Mutational analysis of a minibinder against a Burkholderiaceae metallo-endopeptidase domain protein

Target sequence: MSGFSSENKYGFKANEEEEWVTVHSTAVTNTNPGSMVYVNVNTERICQNMSNKEFREIINSILQRAIPLVDVRVHALTLWTPGERARVQRWFGRNDESAHTILLNGIPRIAAVLRSLSPANFVRTGSDRDRATGCMPNPAAPGQEAAHVCAPDTATHTVSISPLFCTMRHWSDNSDSRVSTVIHEVTHFLDTMATQDNKYTIAFTLRDWAQSNSDLALNNADSVAGYIVEGD

Starting binder sequence: SAEAELARLERELAEAAAEYVRISAKGRNASDDDKRELERLRRRIVRLAIRIMRVRYENGLSDEPPIPEEDAEFVNFTITQQ

The two are predicted to dock like this:
Amino acid sequence: MSGFSSENKYGFKANEEEEWVTVHSTAVTNTNPGSMVYVNVNTERICQNMSNKEFREIINSILQRAIPLVDVRVHALTLWTPGERARVQRWFGRNDESAHTILLNGIPRIAAVLRSLSPANFVRTGSDRDRATGCMPNPAAPGQEAAHVCAPDTATHTVSISPLFCTMRHWSDNSDSRVSTVIHEVTHFLDTMATQDNKYTIAFTLRDWAQSNSDLALNNADSVAGYIVEGD
Amino acid sequence: SAEAELARLERELAEAAAEYVRISAKGRNASDDDKRELERLRRRIVRLAIRIMRVRYENGLSDEPPIPEEDAEFVNFTITQQ
Repeated sequence: MSGFSSENKYGFKANEEEEWVTVHSTAVTNTNPGSMVYVNVNTERICQNMSNKEFREIINSILQRAIPLVDVRVHALTLWTPGERARVQRWFGRNDESAHTILLNGIPRIAAVLRSLSPANFVRTGSDRDRATGCMPNPAAPGQEAAHVCAPDTATHTVSISPLFCTMRHWSDNSDSRVSTVIHEVTHFLDTMATQDNKYTIAFTLRDWAQSNSDLALNNADSVAGYIVEGD
Repeated sequence: SAEAELARLERELAEAAAEYVRISAKGRNASDDDKRELERLRRRIVRLAIRIMRVRYENGLSDEPPIPEEDAEFVNFTITQQ
């Protein structure tokens, strides 16, 4: 039974049941005098496997967990104890003064952005709001990418999600989760750490890789997210 | 009165929609301040639309149930000109 439902190139299925409602029409605007302007609205579920109420609750739960995790790291980086030096060495392959400065500058800015987020910042990949960030959405193969951001768009801090985000596990201190995904994406913004995706793998392999690739690890979104979420 | 409130809300919506279209026309030339203003306008447009729907429904002027206020962040809109 193929052909009843198709996914767009970003993995979202068509919702043929929703209708646009015209809320307003007028004959005059300041942009094109004499034309009719129509304002139309609809409501679209952000994650197709849940209600928008459930989605709000999931996003709020993510932020409620993520913010304390980052705050703990900011505090530990400020104290710079032997334990935190060892953690930085494990995740980034070095713990010298320059690595410490990079993290002390970047990690608090991640916390600041996370505090500014709400469910309103989360949109579908490929939506008009995703495109409005100024970056071209990448039509990823299914299961390849849970979310993305437009690093230069620090004005809105928009987080664009794929269907994978909607179905992935909520929390883990050592594996991919919604919580680590949001932290990972926030590291990419130019007003946080401007990270790249230099290496994307499981936590053990990532830490091992860092020992020979410390400069890349310090600028690696997956490494920063792992460092933040790792349990004590 | 319901008529007076609707007239005010519709005027405010038209003004916000016009400004949204004007700034949106800048495309890639939009500044960071423009992007912030577009987001403010988006929120305003959505809330005005929801309010208009509620006033119409509550006063028997439309059978279309209003979108709940708590769903404002999930509302999409289009502004079209003909």

The target was a lysine-specific metallo-endopeptidase domain-containing protein from Burkholderiaceae, and the binder was an 82-residue miniprotein. All structures and binding outcomes were computational estimates, and none was measured. In the starting model, the binder's C-terminal segment paired through backbone hydrogen bonds with the target from Met36 to Glu44. The loop leading into this strand placed binder Asp71 and Phe74 against the target helix bearing Asn52, Phe55 and Arg56, while the binder's helices met target Val23, His24, Val39 and Arg129. Each variant was compared with the baseline, the best design up to that point.

D71S+F74L+F77Y was predicted to weaken binding greatly. In the baseline, binder Asp71 formed a salt bridge with target Arg56, Phe74 nestled among target Ile46, Asn52, Phe55 and Arg56, and Phe77 made only marginal contact. The variant could not be placed reliably, so the lost charge and lost aromatic ring were only plausible causes.

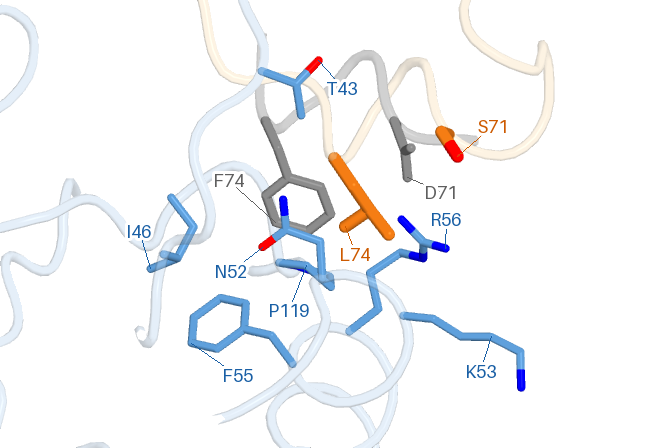
F74L and D71S overlaid on the baseline pose, with old side chains in gray, new ones in orange and target residues, including Ile46, Phe55 and Arg56, in blue. Dashes in these pictures mark polar contacts in a single prediction; some don't hold up in repeat predictions, and the text doesn't count them.

Predicted affinity decreased with A14H+E73L. Binder Ala14 had rested against target His24, and Glu73 against target Ala120. Histidine may have crowded a space that suited alanine, but there was no dependable model of the complex in which to check this.

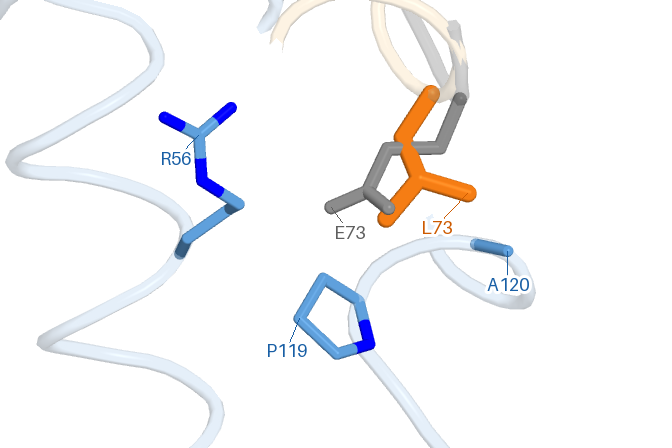
E73L overlaid on the baseline pose, beside target Arg56, Pro119 and Ala120.

The predicted effect of E73R+F74M was negative. It reversed the binder's charge beside target Ala120 and replaced the rigid ring next to target Phe55 with a flexible chain. Either change could have unsettled the loop, although the new contacts remained uncertain.

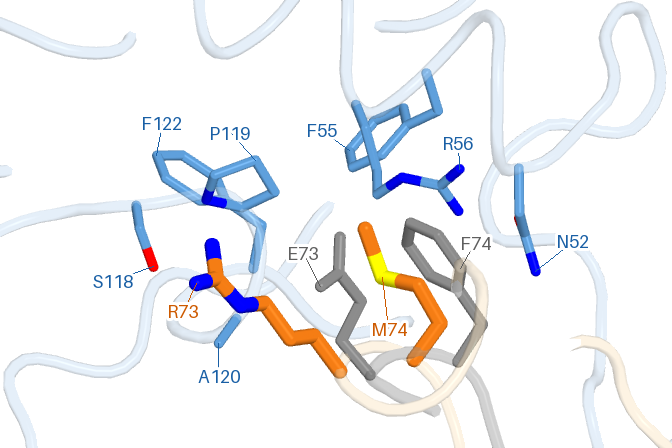
F74M and E73R with target Asn52, Phe55, Arg56 and Ala120.

I45W sharply decreased predicted affinity. Ile45, in the binder's second helix, had only grazed target Val39, yet this single mutation left no convincing bound arrangement. Tryptophan was probably too large, either for the interface or for the binder's own packing.

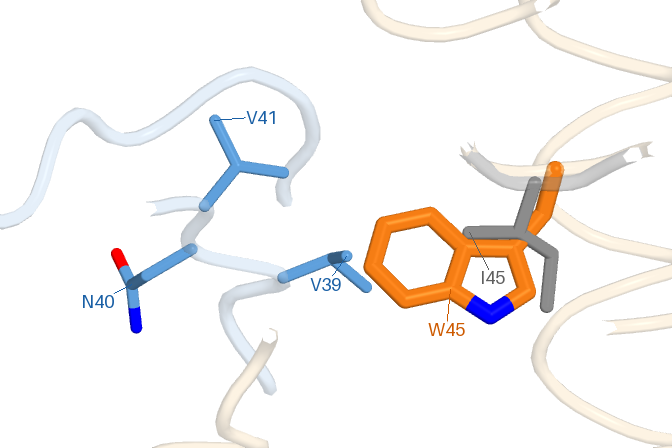
I45W beside target Val39, Asn40 and Val41.

R22Q+N76Q+F77T was predicted to weaken binding. Binder Arg22 had no stable target partner and Phe77 was peripheral, but Asn76 lay against target Trp20, hydrogen-bonded to Glu44 and paired with the Asn42 backbone. A longer glutamine might have misplaced the amide; the variant's geometry was too uncertain to tell.

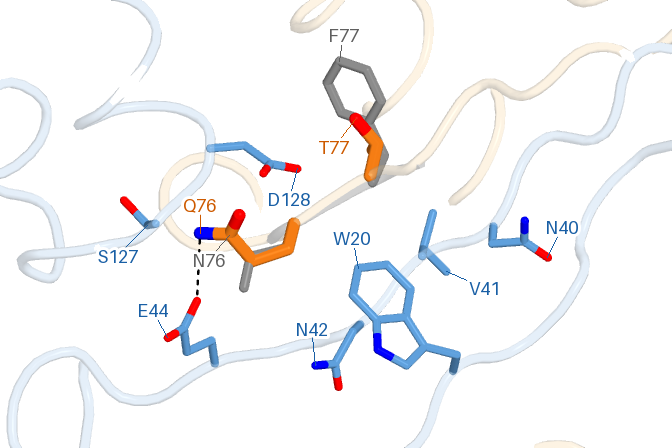
N76Q and F77T with target Trp20, Asn40, Asn42 and Glu44.

D71K+T78E had a strongly negative predicted effect. Lysine put a positive charge where binder Asp71 had paired with target Arg56, and glutamate replaced a strand-favoring threonine that touched target Trp20 and hydrogen-bonded to Asn40. No reliable complex emerged, but charge repulsion and poorer strand pairing were both reasonable explanations.

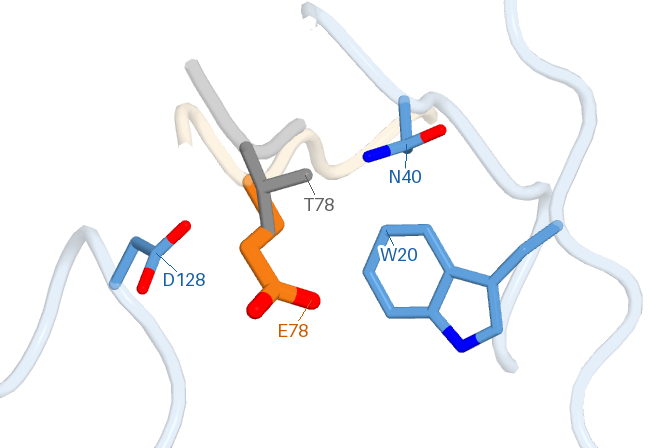
T78E with target Trp20, Asn40 and Asp128.

Predicted affinity increased with E73P+Q81A, which became the baseline. Binder Pro73 kept the contact with target Ala120, whereas Ala81 gave up most of the packing against target Val37. Elsewhere, binder Ile67 reached target Val41 and binder Ala14 left target His24. Proline may have stiffened the loop in a suitable shape, though its contribution was not isolated.

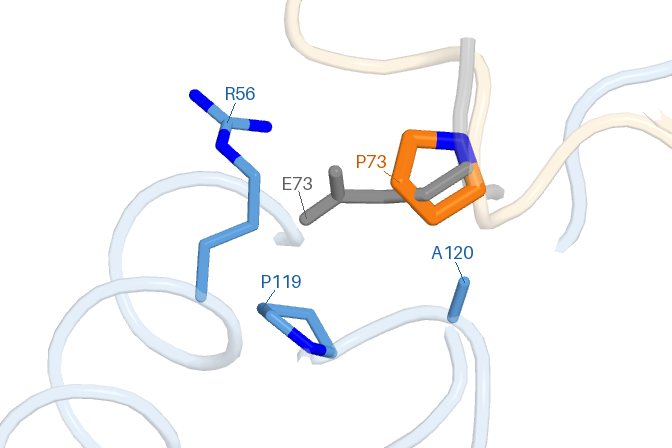
E73P beside target Arg56, Pro119 and Ala120.

L13I+E64L left predicted affinity essentially unchanged and was not retained. Binder residue 13 shifted from target Val39 to His24, and Leu64 met target Val21 as glutamate had. Binder Ile52 and Ile67 lost contact with target Val23 and Val41, respectively, so the packing was rearranged without evident benefit.

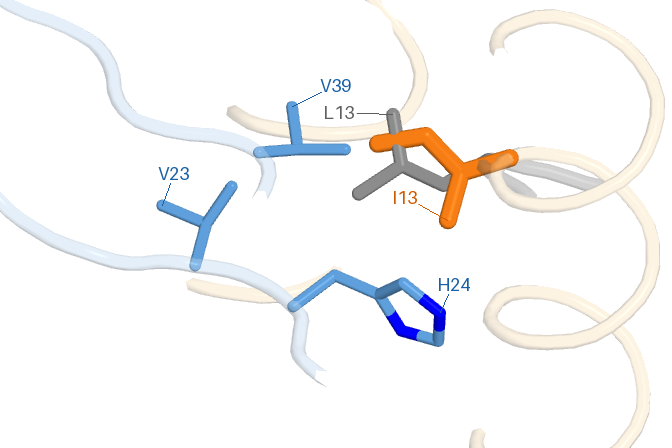
L13I with target Val23, His24 and Val39.

D32F was predicted to strengthen binding and was carried forward. Asp32, in the binder's second helix, had made no consistent contact, whereas Phe32 lay against Thr154 and Ala155 in a target loop. Covering their small, methyl-bearing side chains apparently outweighed the loss of contact between binder Ile52 and target Val23.

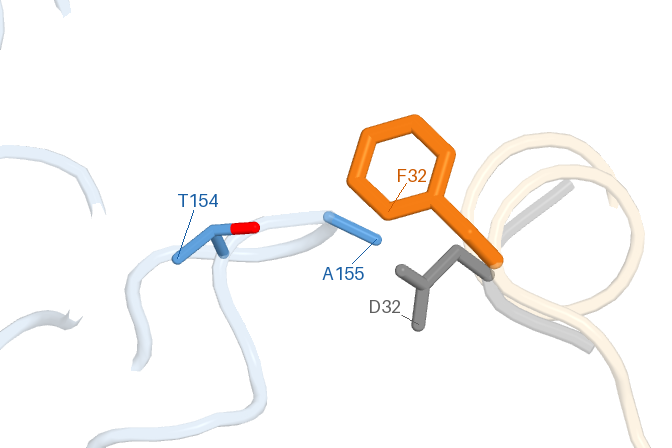
D32F beside target Thr154 and Ala155.

The predicted effect of E39A+E70D+A81F was positive, and all three mutations entered the baseline. Binder Ala39 forfeited a salt bridge to target Arg129, but Asp70 added one to target Arg56 while keeping the earlier backbone hydrogen bond and packing. Binder Phe81 reached target Val28 and Val37, a nonpolar surface that alanine had scarcely used, and binder Ile52 regained target Val23. The gain could not be assigned to one mutation.

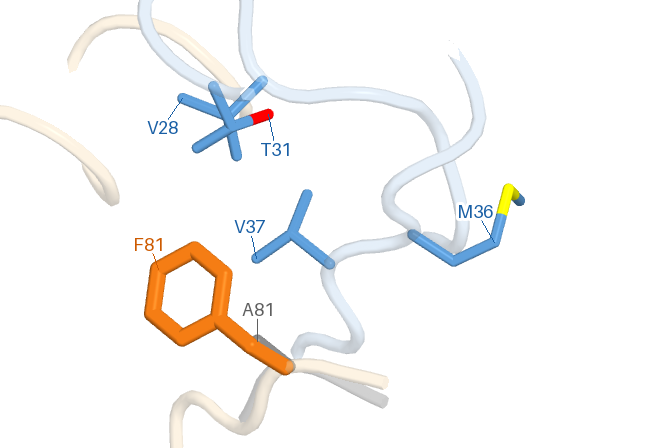
A81F with target Val28, Thr31, Met36 and Val37.

With A18I+P73E+F74L, predicted affinity decreased steeply. Binder Ala18 had only brushed target Val28, while Pro73 had touched target Ala120 and made a backbone hydrogen bond to Arg129. No trustworthy placement was found. Losing both the proline's rigidity and the Phe74 ring may have loosened the loop's fit against the target helix.

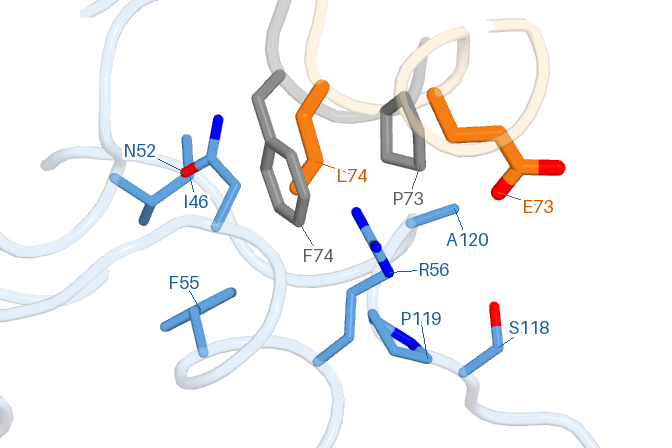
F74L and P73E with target Ile46, Phe55, Arg56, Pro119 and Ala120.

M53K+D71E+N76L was predicted to weaken binding. Binder Lys53 still met target Val23, and Glu71 kept the salt bridge to target Arg56 while trading contact with Thr43 for a hydrogen bond to Asn52. Binder Leu76 preserved strand pairing and added packing against target Trp20 and Glu44, but binder Ile67 left target Val41. These mixed changes did not clearly explain the decline.

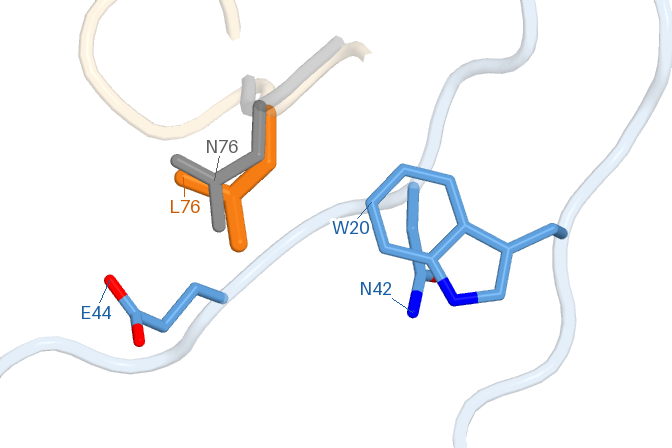
N76L with target Trp20, Asn42 and Glu44.

F74Y had a large negative predicted effect. Binder Tyr74 retained the backbone pairing with target Glu44 and most of the ring's neighbors, losing only target Pro119. However, binder Asp70 lost its packing and salt bridge with target Arg56. Since the mutation added just a hydroxyl, the pocket appeared to tolerate little extra length or polarity.

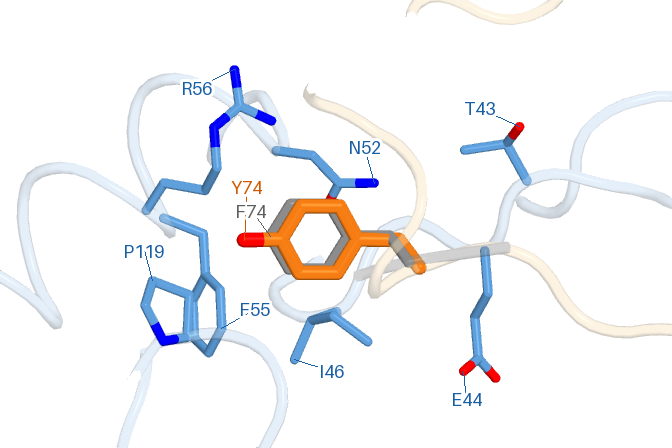
F74Y among target Ile46, Asn52, Phe55, Arg56 and Pro119.

A18S+A39I+D71S was predicted to weaken binding severely. Binder Ala18 and Ala39 had been at the fringes, near target Val28 and Thr156, whereas Asp71 had engaged target Thr43 and Arg56. The bound geometry was unresolved, but removal of the salt bridge was the most obvious candidate.

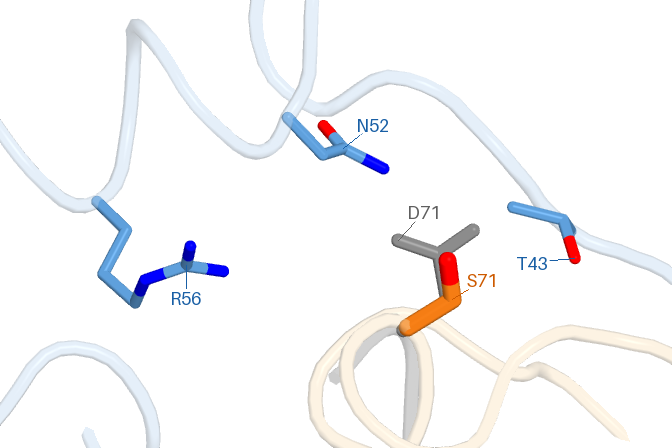
D71S with target Thr43, Asn52 and Arg56.

L13M+A18D+F32L increased predicted affinity and became the baseline. Where alanine had hardly reached the target, binder Asp18 hydrogen-bonded to target Thr29 and Thr31 and to the backbone of Asn30 and Thr31. A carboxylate suits such a loop of hydroxyl and amide donors, making it a likely, though not isolated, contributor. Binder Met13 kept target His24 and Val39, while Leu32 kept target Ala155 but lost Thr154. Binder Glu10 and Thr80 also gained hydrogen bonds to target His24 and Asn40, respectively.

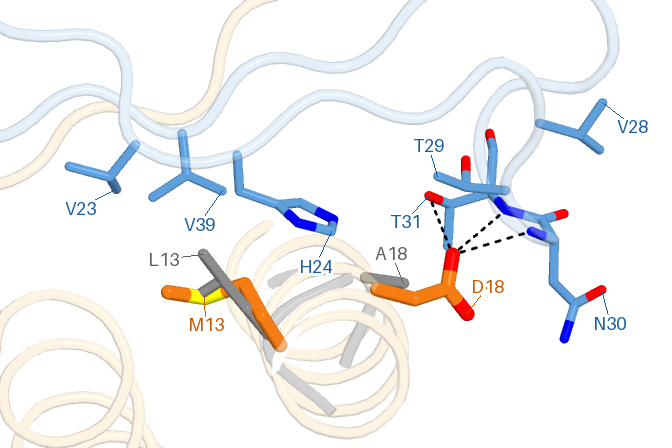
A18D and L13M with target His24, Thr29, Asn30, Thr31 and Val39.

For D71N+F77Y+F81W, the predicted effect was strongly negative. Asparagine removed the charge facing target Arg56, tyrosine added a hydroxyl at a marginal contact, and tryptophan enlarged a ring that had fitted against target Asn32, Ser35 and Val37. Without a credible model of the complex, charge loss and crowding both remained possible.

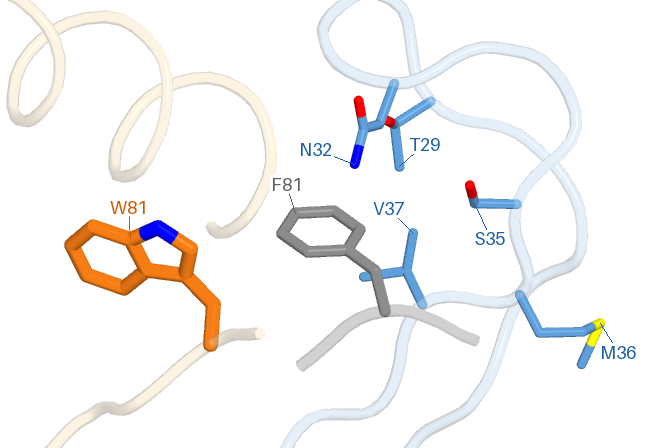
F81W overlaid on the baseline pose, near target Asn32, Ser35 and Val37.

Predicted affinity decreased with I79F+T80Y+Q82L. Backbone pairing with target Met36 and Tyr38 survived, and binder Phe79 made fuller contact with target Val37 and Val39. However, the side-chain hydrogen bonds from binder positions 78 and 80 to target Asn40 disappeared, suggesting that added bulk was a poor exchange for these polar contacts.

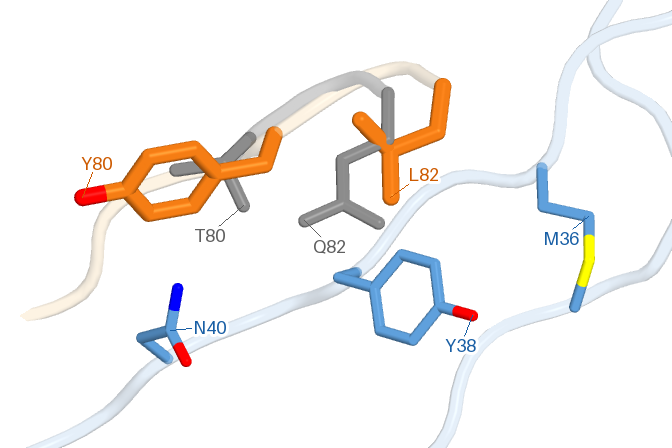
T80Y and Q82L with target Met36, Tyr38 and Asn40.

D70A+F74I was predicted to weaken binding greatly. Binder Ala70 kept only the backbone hydrogen bond to target Arg56. Binder Ile74 touched target Ile46, Asn52, Phe55 and Pro119, but lost Arg56 and the backbone pairing with Glu44. Both mutations thus withdrew contacts from the same arginine, which probably contributed to the decline.

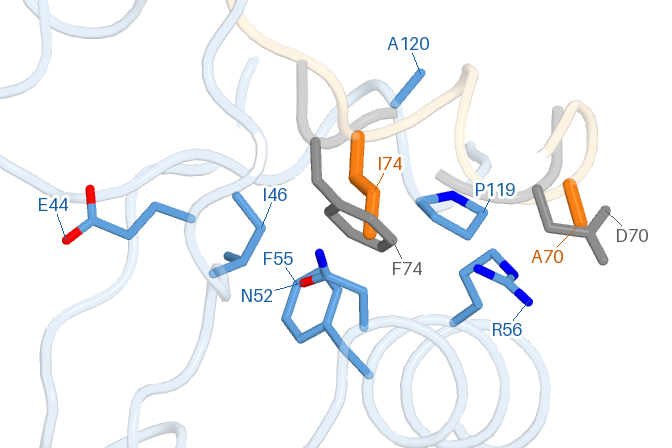
F74I and D70A with target Glu44, Ile46, Phe55 and Arg56.

The best design overall was the baseline established by L13M+A18D+F32L. Relative to the start it carried L13M+A18D+D32L+E39A+E70D+E73P+Q81F, its interface was modelled with confidence, and its predicted binding was much stronger.

Final binder sequence: SAEAELARLEREMAEAADEYVRISAKGRNASLDDKRELARLRRRIVRLAIRIMRVRYENGLSDEPPIPEDDAPFVNFTITFQ

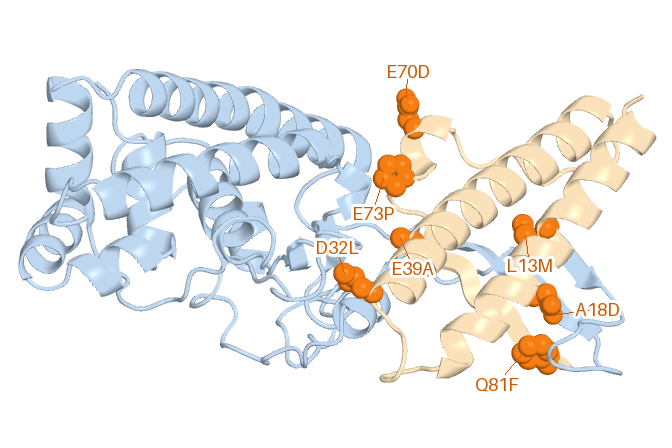
The whole final complex, with the target in pale blue, the binder in pale orange and side chains that differ from the start as orange spheres.

Taken together, the predictions favored a binder loop built around target Arg56, with aspartates at binder positions 70 and 71 for salt bridges, proline at 73 against target Pro119 and Ala120, and phenylalanine at 74 in the pocket beside target Ile46 and Phe55. Every variant that replaced Asp71 or Phe74 had lower predicted affinity, although only F74Y tested such a change alone. Along the binder strand, they favored intact backbone pairing, asparagine at 76, threonines at 78 and 80 to hydrogen-bond with target Asn40, and phenylalanine at 81 against target Val37.

On the binder helices, the predictions favored aspartate at 18 facing the target loop from Thr29 to Thr31, a hydrophobic side chain at 32 against target Ala155, and nonpolar residues at 13 and 53 over target Val39 and Val23. They most clearly disfavored tyrosine at binder position 74 and tryptophan at 45. On the less direct evidence of combined mutations, they also disfavored neutral or positive residues at 71, nonaromatic residues at 74, and replacement of Phe77 despite its light contact with the target.